# Designing a minibinder against a bacterial PaaR repeat-containing protein

A single arginine stands out on this patch of a bacterial PaaR repeat-containing protein, a positive charge among loops rich in proline, glycine, leucine and valine. Beside it lies a short, largely hydrophobic helix. We follow a 91-residue minibinder as substitutions are tried against this surface, each candidate built on the best design so far and compared with it. All the complexes are computer models, and every outcome is a prediction drawn from them, with nothing measured.

The target sequence: MPPAARIGDKISHLATGVTPGPPTGTIGPPGGQALPPGTPGGPLLGVSSVLIGGKPAAVVGTVCVCEKPPQHAVLLLTNRIVPAVPPPLRRVLIGGHQAARRGDATTCKAVVSTGATTVLIGG

The starting binder: GLTVRIRGNDVSVRFDADSPYEKIEPVRGTDVKNLYPKEIKGYRSLSVSFKDKNGNRYVLDLVQDKKTKKYVAAVLLDANSRILAYFKRAQ

Backbone model:
Amino acid sequence: MPPAARIGDKISHLATGVTPGPPTGTIGPPGGQALPPGTPGGPLLGVSSVLIGGKPAAVVGTVCVCEKPPQHAVLLLTNRIVPAVPPPLRRVLIGGHQAARRGDATTCKAVVSTGATTVLIGG
Amino acid sequence: GLTVRIRGNDVSVRFDADSPYEKIEPVRGTDVKNLYPKEIKGYRSLSVSFKDKNGNRYVLDLVQDKKTKKYVAAVLLDANSRILAYFKRAQ
Repeated sequence: MPPAARIGDKISHLATGVTPGPPTGTIGPPGGQALPPGTPGGPLLGVSSVLIGGKPAAVVGTVCVCEKPPQHAVLLLTNRIVPAVPPPLRRVLIGGHQAARRGDATTCKAVVSTGATTVLIGG
Repeated sequence: GLTVRIRGNDVSVRFDADSPYEKIEPVRGTDVKNLYPKEIKGYRSLSVSFKDKNGNRYVLDLVQDKKTKKYVAAVLLDANSRILAYFKRAQ
């Protein structure tokens, strides 16, 4: 079971086969800002009411910033952690959204490459 | 089922295979830009919400190249902000 992802965890593009390369970006807005409590209707800035290792939980739909290659920086709010394909049989929900974890993909086809090793997410 | 078509600066939706595409007009998105600190010159975020005939709400978030007016990325969300589809133009 992979580690849970949080705001501030890293994303990486795959280098060779399935091996992540060096980090190319970060989950959440640059700067890792705390999210407003009770933000309605969206996973965009994570779920700030749930902290994992002191950082707000990331979920499917949480925004990422990717800067390598530089062309990915223009994705802005459309660079998101995306649902797994095929859909998982079970994934724990955080704030009504699937919990994000190391290995989850993003719109720019990076993968989440770090996480909280003490909190493991199945599914 | 719902299909979103993005061709250059034109965004259209079709709710089933037998229906014509209907043009939709993205507008400035929600007010998250003060919390999304990276300035990226020449590109802007837009959004549009729309409903199908049964009243189900969808949101389409997009990024537009301001010079060319072309959409370079999009994410389609349902009423619960779950991702239904996404698009990124090869760069």

At the outset, binder D61 forms a salt bridge with that arginine, target R80. Binder I40, Y43 and K88 lie against the target helix, H72 to L75, while binder V63, A73 and V75 gather around target T78.

## The helix and its neighboring loops

What does Y43P/R82K do to the starting design? The calculation strongly disfavors it, and no reliable binding pose emerges. Binder Y43 rests on target V74, whereas binder R82 only grazes target G96. Proline removes the aromatic ring and a backbone NH that a strand normally uses for pairing, making it the likelier cause.

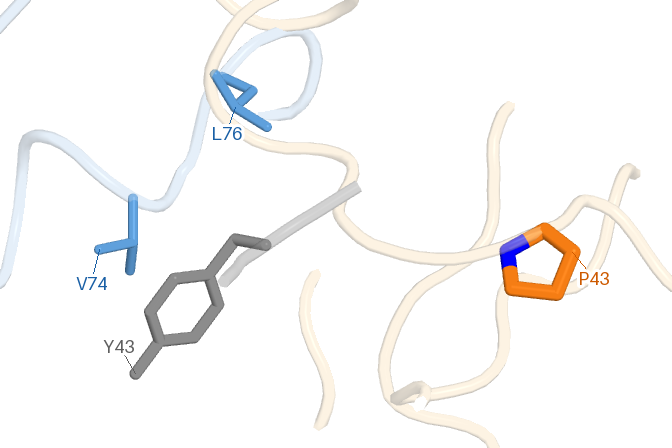
Y43P overlaid on the earlier pose near target V74 and L76, with the old side chain gray, the new one orange and target residues blue. The close-ups each come from a single predicted structure, whose polar contacts are dashed; the text goes by what most predictions agree on, which may be fewer bonds.

How does I6F/S45N/I83L compare? It scores about level with the start, which stays in place. Binder position 6 makes no lasting contact, and position 45 only brushes target L76 and L77 with either side chain. Binder L83 keeps target R80 and P83 but gives up G61 and V82, a loss the model seems to tolerate.

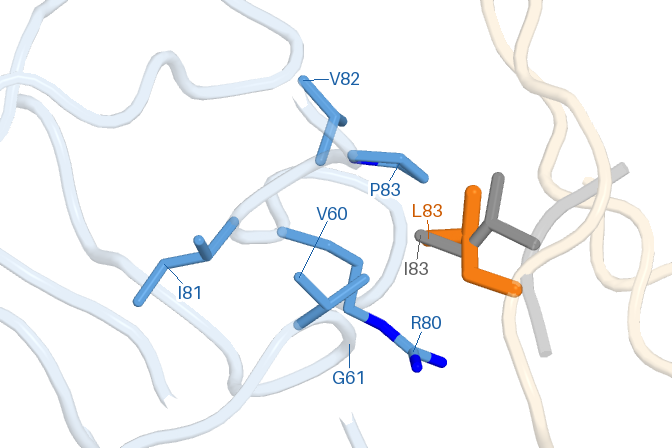
I83L beside target G61, R80, V82 and P83.

What about K38H/L62N/S81T? This candidate is expected to be a much weaker binder, and the model cannot place it with confidence. In the starting binder, K38 and L62 have little contact with the target, and S81 lies against target P43. A polar asparagine in place of leucine could unsettle the binder's own strand, but the contacts single out no cause.

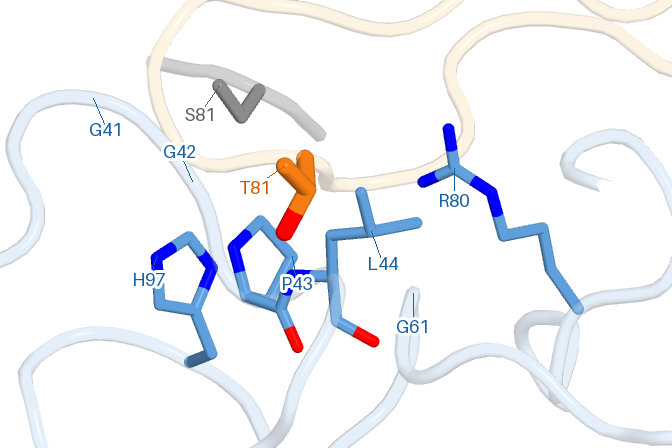
S81T superimposed on the earlier pose, near target G42, P43 and L44.

Where does Y36D/P37S/I40L land? It scores far below the start, with no dependable pose. Binder Y36 covers target P29, V63 and L77, binder P37 skims P30, and binder I40 meets A73, V74 and L76. Putting a small, charged aspartate on the tyrosine's nonpolar patch plausibly costs the most.

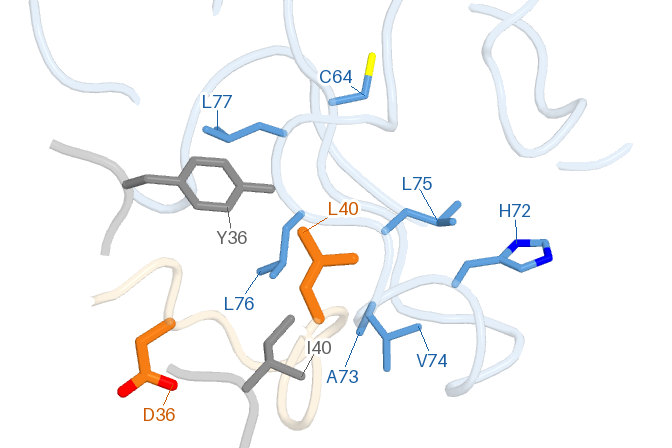
Y36D and I40L laid onto the earlier pose, with target A73, V74, L76 and L77.

What follows from L35I/D61S/K88F? Predicted affinity is much lower, and the pose becomes uncertain. In the starting complex, binder L35 touches target P36 and L45, and binder K88 lies along target L75 and C108. Serine cannot reproduce the salt bridge from binder D61 to target R80, an appealing explanation, though the three changes arrive together.

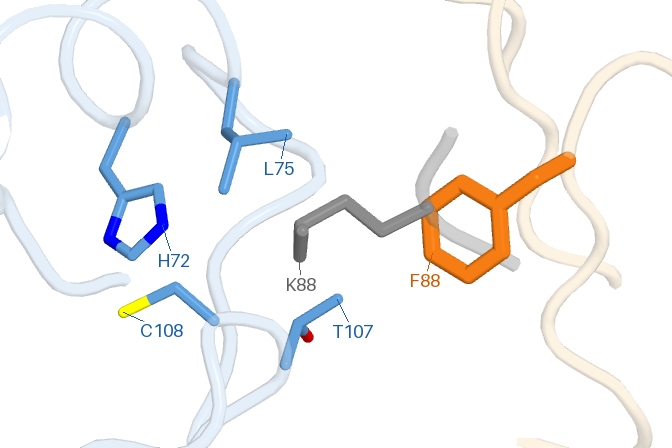
K88F placed on the earlier pose beside target H72, L75, T107 and C108.

How does the model treat K38E/I40L/L77F? It is heavily disfavored and yields no trustworthy complex. The candidate reverses the charge at binder position 38, near target L76, reshapes the helix contact at 40, and puts a ring at 77, where leucine only just reaches target R80. The old contacts do not reveal which change matters.

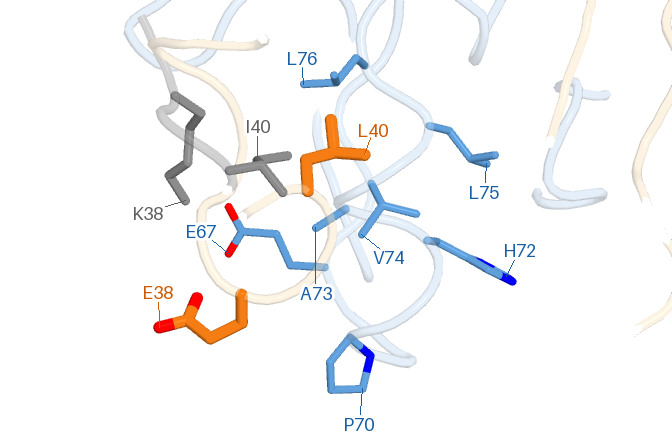
I40L and K38E overlaid on the earlier pose, near target E67, A73, V74 and L76.

And K38R/I40K, at two of the same positions? This pair is expected to reduce affinity sharply, with no convincing pose. Arginine preserves the charge at binder position 38, but lysine at 40 brings a charge to where isoleucine meets target A73, V74 and L76. That mismatch is the more probable problem, and the starting design remains the best so far.

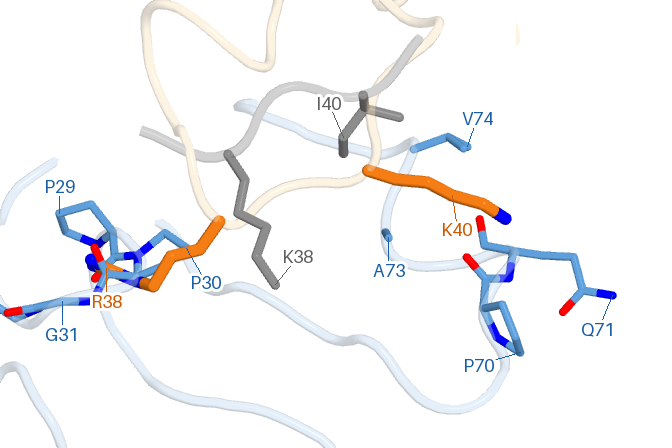
K38R and I40K superimposed on the earlier pose, with target P30, Q71, A73 and V74.

## Around the arginine and the glycine loop

What happens with A73S/L77D/K88F? It scores above the start and becomes the best design so far. Binder S73 hydrogen bonds to target T78, where alanine offered only packing. Binder D77 turns a marginal contact with target R80 into a salt bridge and also touches G42. Binder F88 retains target L75 and C108 and adds H72.

Each new side chain suits its partner: hydroxyl with hydroxyl, acid with base, and a ring on a mostly nonpolar surface. Contacts also shift elsewhere, so none earns sole credit. K88F's presence here does suggest that it was not enough by itself to sink L35I/D61S/K88F.

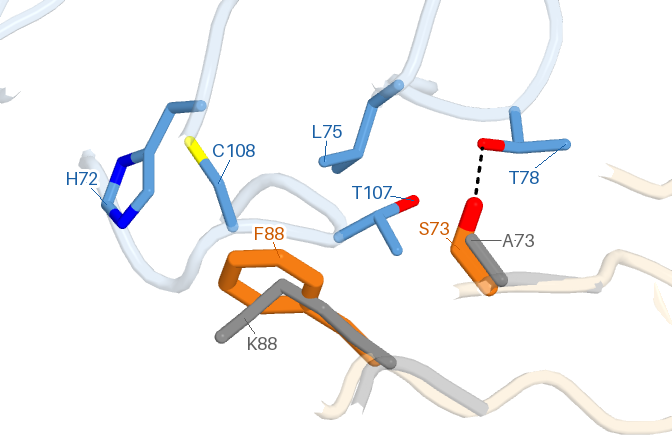
K88F and A73S with target H72, L75, T78 and C108.

Does I40L/R57M/V59H change the picture? Predicted affinity is essentially unchanged, so these substitutions are left behind. At binder position 40, leucine loses target V74 and only skims L76. Binder M57 gives up the arginine's hydrogen bond to the backbone of target P40, while binder H59 adds one to T39 and stays on G41 and G42. Gains and losses may cancel, and leucine at 40 is evidently tolerable in this setting.

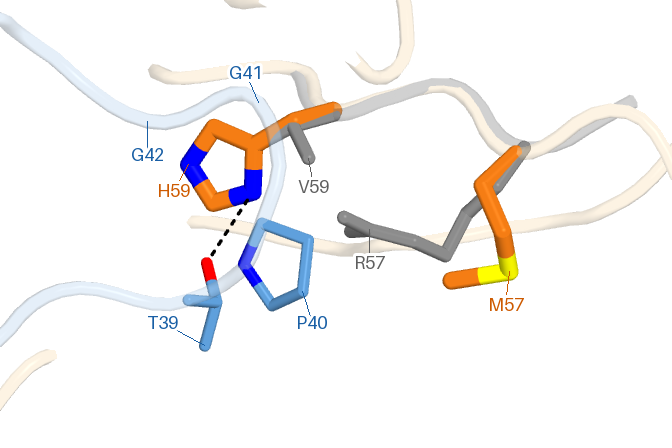
V59H and R57M along target T39, P40, G41 and G42.

What does L35I/D61S do in this background? It is expected to be a weaker binder and is dropped. Binder position 35 contacts target P29 with either side chain. Binder D61, which in this model lies against target P43, becomes a serine that hardly reaches P43 or T78. Binder Y36 also loses its packing and backbone hydrogen bond with target L76. D61S looks the more costly change, although a lost salt bridge does not show up in this comparison.

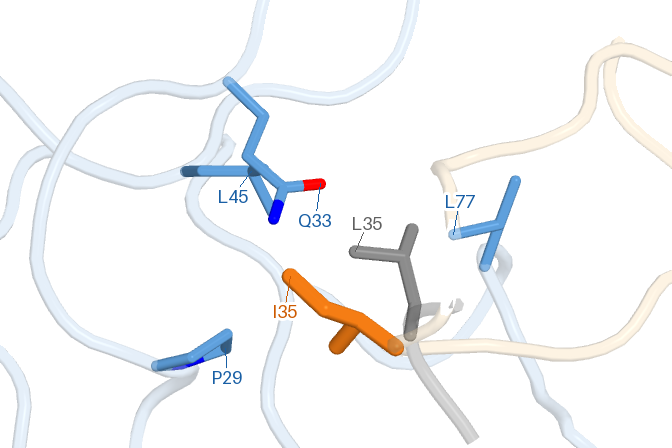
L35I near target P29, Q33, L45 and L77.

## The proline-rich edges

How does N34I/L35I fare? The calculation favors it, making it the new best design so far. Binder I35 moves from target P29 to target L35 and P36, while binder I34 makes no stable contact, where asparagine had grazed Q33. Elsewhere, binder Y21, P37 and S45 gain packing on target P83, L77 and L76, respectively, though binder V32 and Y36 lose contacts.

Isoleucine suits strands, so the pair may help by adjusting how the binder sits. Since L35I appears in both a loss and a gain, its effect cannot be judged apart from its companions.

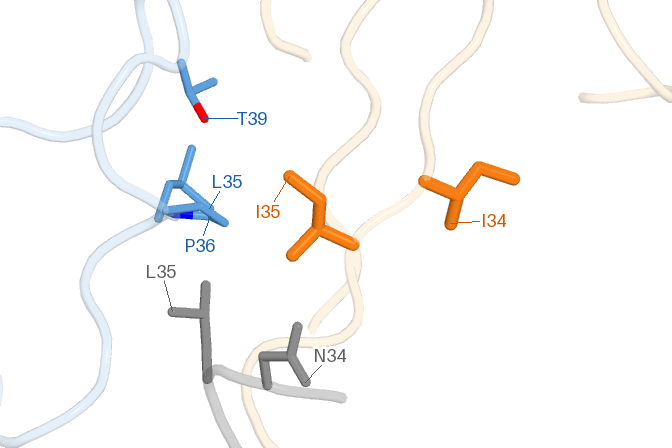
L35I and N34I near target L35, P36 and T39, with the old binder laid onto the new pose.

What comes of P20E/I24S/I83L? It scores about the same as the best design so far and is not kept. Binder E20 trades the proline's packing on target V85 for a salt bridge with K109, and position 24 stays off the interface. Binder L83 holds target R80 but loses V82 and P83. A new charge pair need not bring a net gain when nonpolar contacts disappear alongside it.

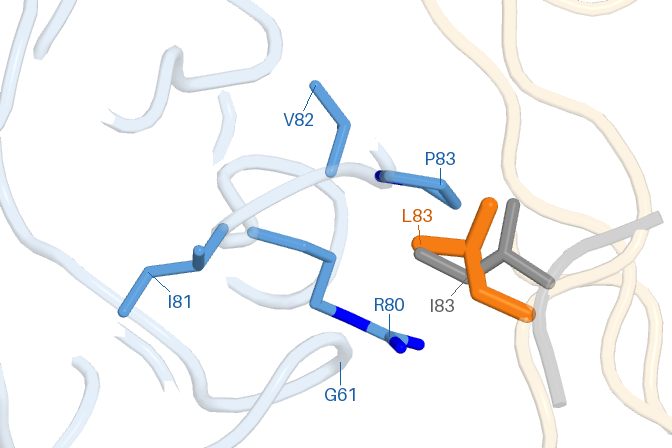
I83L with target R80, V82 and P83.

## The binder's sheet across the helix and loops

What is the result of I40F/S45N/I83L? It is expected to enhance affinity, and all three substitutions are carried forward. Binder F40 lies on target A73 and V74, where isoleucine in the preceding design touched L76. Binder N45 keeps the serine's contact with target L76 and adds L77, including a hydrogen bond to its backbone. Binder L83 contacts target R80 and P83 but not V82.

S45N and I83L were already part of a neutral candidate, so a broad ring on the nonpolar helix is a tempting explanation. The background has changed, however, and the asparagine's hydrogen bond is new too.

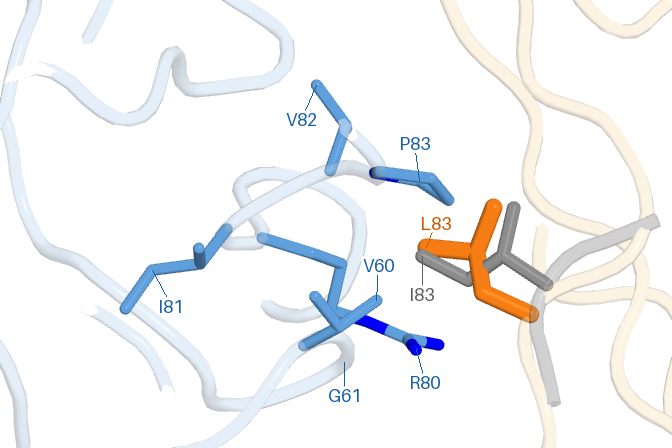
I83L alongside target R80, I81, V82 and P83.

Where does F40I/S47D/D78I leave the design? Predicted affinity is far lower, and the binder shifts on the target. Binder position 40 leaves target A73 and V74 for L76. Position 47 moves from target L35 to P40 as it gains a charge, and position 78 loses its faint contact with G41 and G42. Binder V59 also lets go of those glycines, and binder Y21 of target P83. This fits a useful role for F40, but isoleucine served in earlier designs, so the other changes probably contribute.

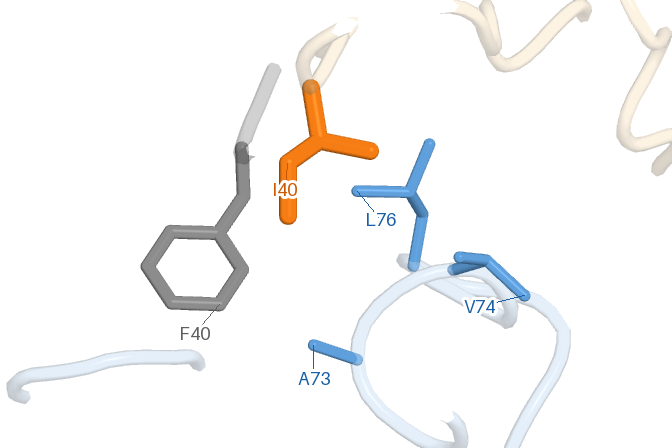
F40I beside target A73, V74 and L76.

What does the calculation make of A74G/D78Q/L83V? It scores well below the best design so far. Binder position 74 stays at the fringe of target T78, Q78 loses touch with the target, and V83 swaps target R80 for V60 while keeping P83. Binder V59 and D77 lose target G42, and binder A79 loses its backbone hydrogen bond to G41.

Both candidates that replace binder D78 loosen the hold on this glycine loop, so the aspartate may support the local shape despite hardly touching the target. Glycine at 74 could also weaken the binder's strand.

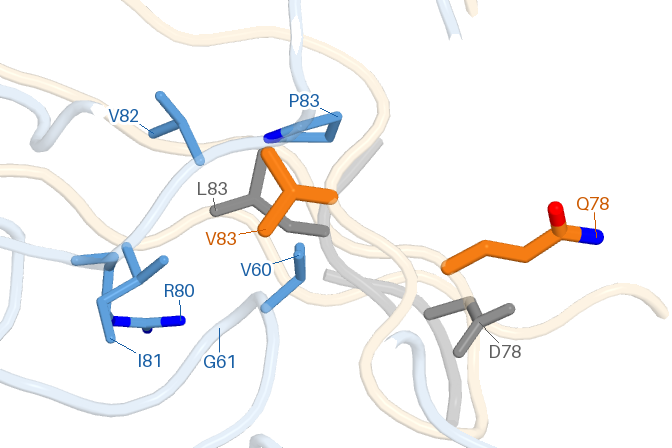
L83V and D78Q, with target V60, R80 and P83.

How does R57V/V63L turn out? It is expected to reduce affinity and is set aside. Binder position 57 loses a slight contact with target P40. Binder L63 keeps target L75 and reaches V74 and L76, but leaves T78, and binder K38 loses target L77. The longer leucine may fit this spot less well than valine, even though it touches more of the target.

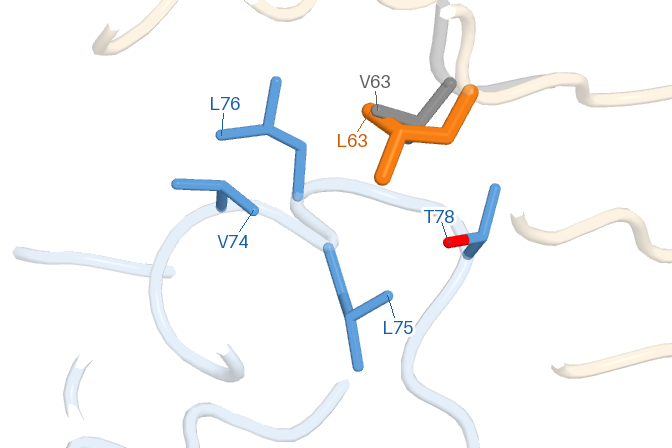
V63L among target V74, L75, L76 and T78.

What about R57N/S73P/F88Y? The calculation disfavors it by a wide margin and finds no secure pose. Binder R57 only brushes target P40, but S73 hydrogen bonds to target T78, and F88 covers H72, L75, T107 and C108. Proline removes that hydrogen bond and probably distorts the strand. Tyrosine's added hydroxyl may also fit poorly, but the effects cannot be separated.

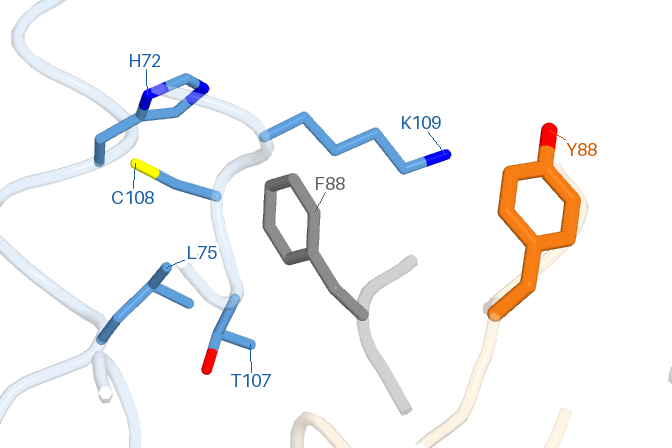
F88Y overlaid on the earlier pose near target H72, L75, T107 and C108.

## What this surface asks of a binder

The best design overall carries N34I/L35I/I40F/S45N/A73S/L77D/I83L/K88F. It scores far above the start, and its interface is predicted with confidence.

Its sequence: GLTVRIRGNDVSVRFDADSPYEKIEPVRGTDVKIIYPKEFKGYRNLSVSFKDKNGNRYVLDLVQDKKTKKYVSAVLDDANSRLLAYFFRAQ

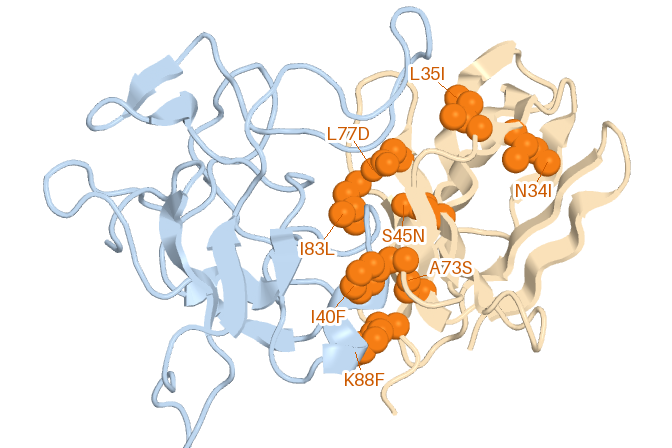
The whole final complex, with the target pale blue, the binder pale orange and side chains that differ from the start as orange spheres.

The predictions favor aromatic cover for the target's helix and nearby loops. Binder F40 and Y43 meet target V74, F88 spans H72, L75, T107 and C108, and Y86 lies on V82 and T107. At the edges, binder Y21 covers target P83 to V85 and P87, and binder I35 meets target P36.

In the center, they favor acids at binder positions 61 and 77, both paired with target R80. Target T78 is surrounded by compact side chains, with valines at binder positions 63 and 75 and a hydrogen-bonding serine at 73. Exposed target backbone finds partners too: binder N45 bonds to L77, A79 to G41, and S81 to G42.

The changes to avoid, all inferred from candidates with several substitutions, are prolines at binder strand positions 43 and 73, charges at 36 or 40, a longer side chain at 63, and the loss of D61 or D78. Overall, the models favor a binder with intact strands that covers the nonpolar patches, pairs with the arginine and stays close to the glycine loop.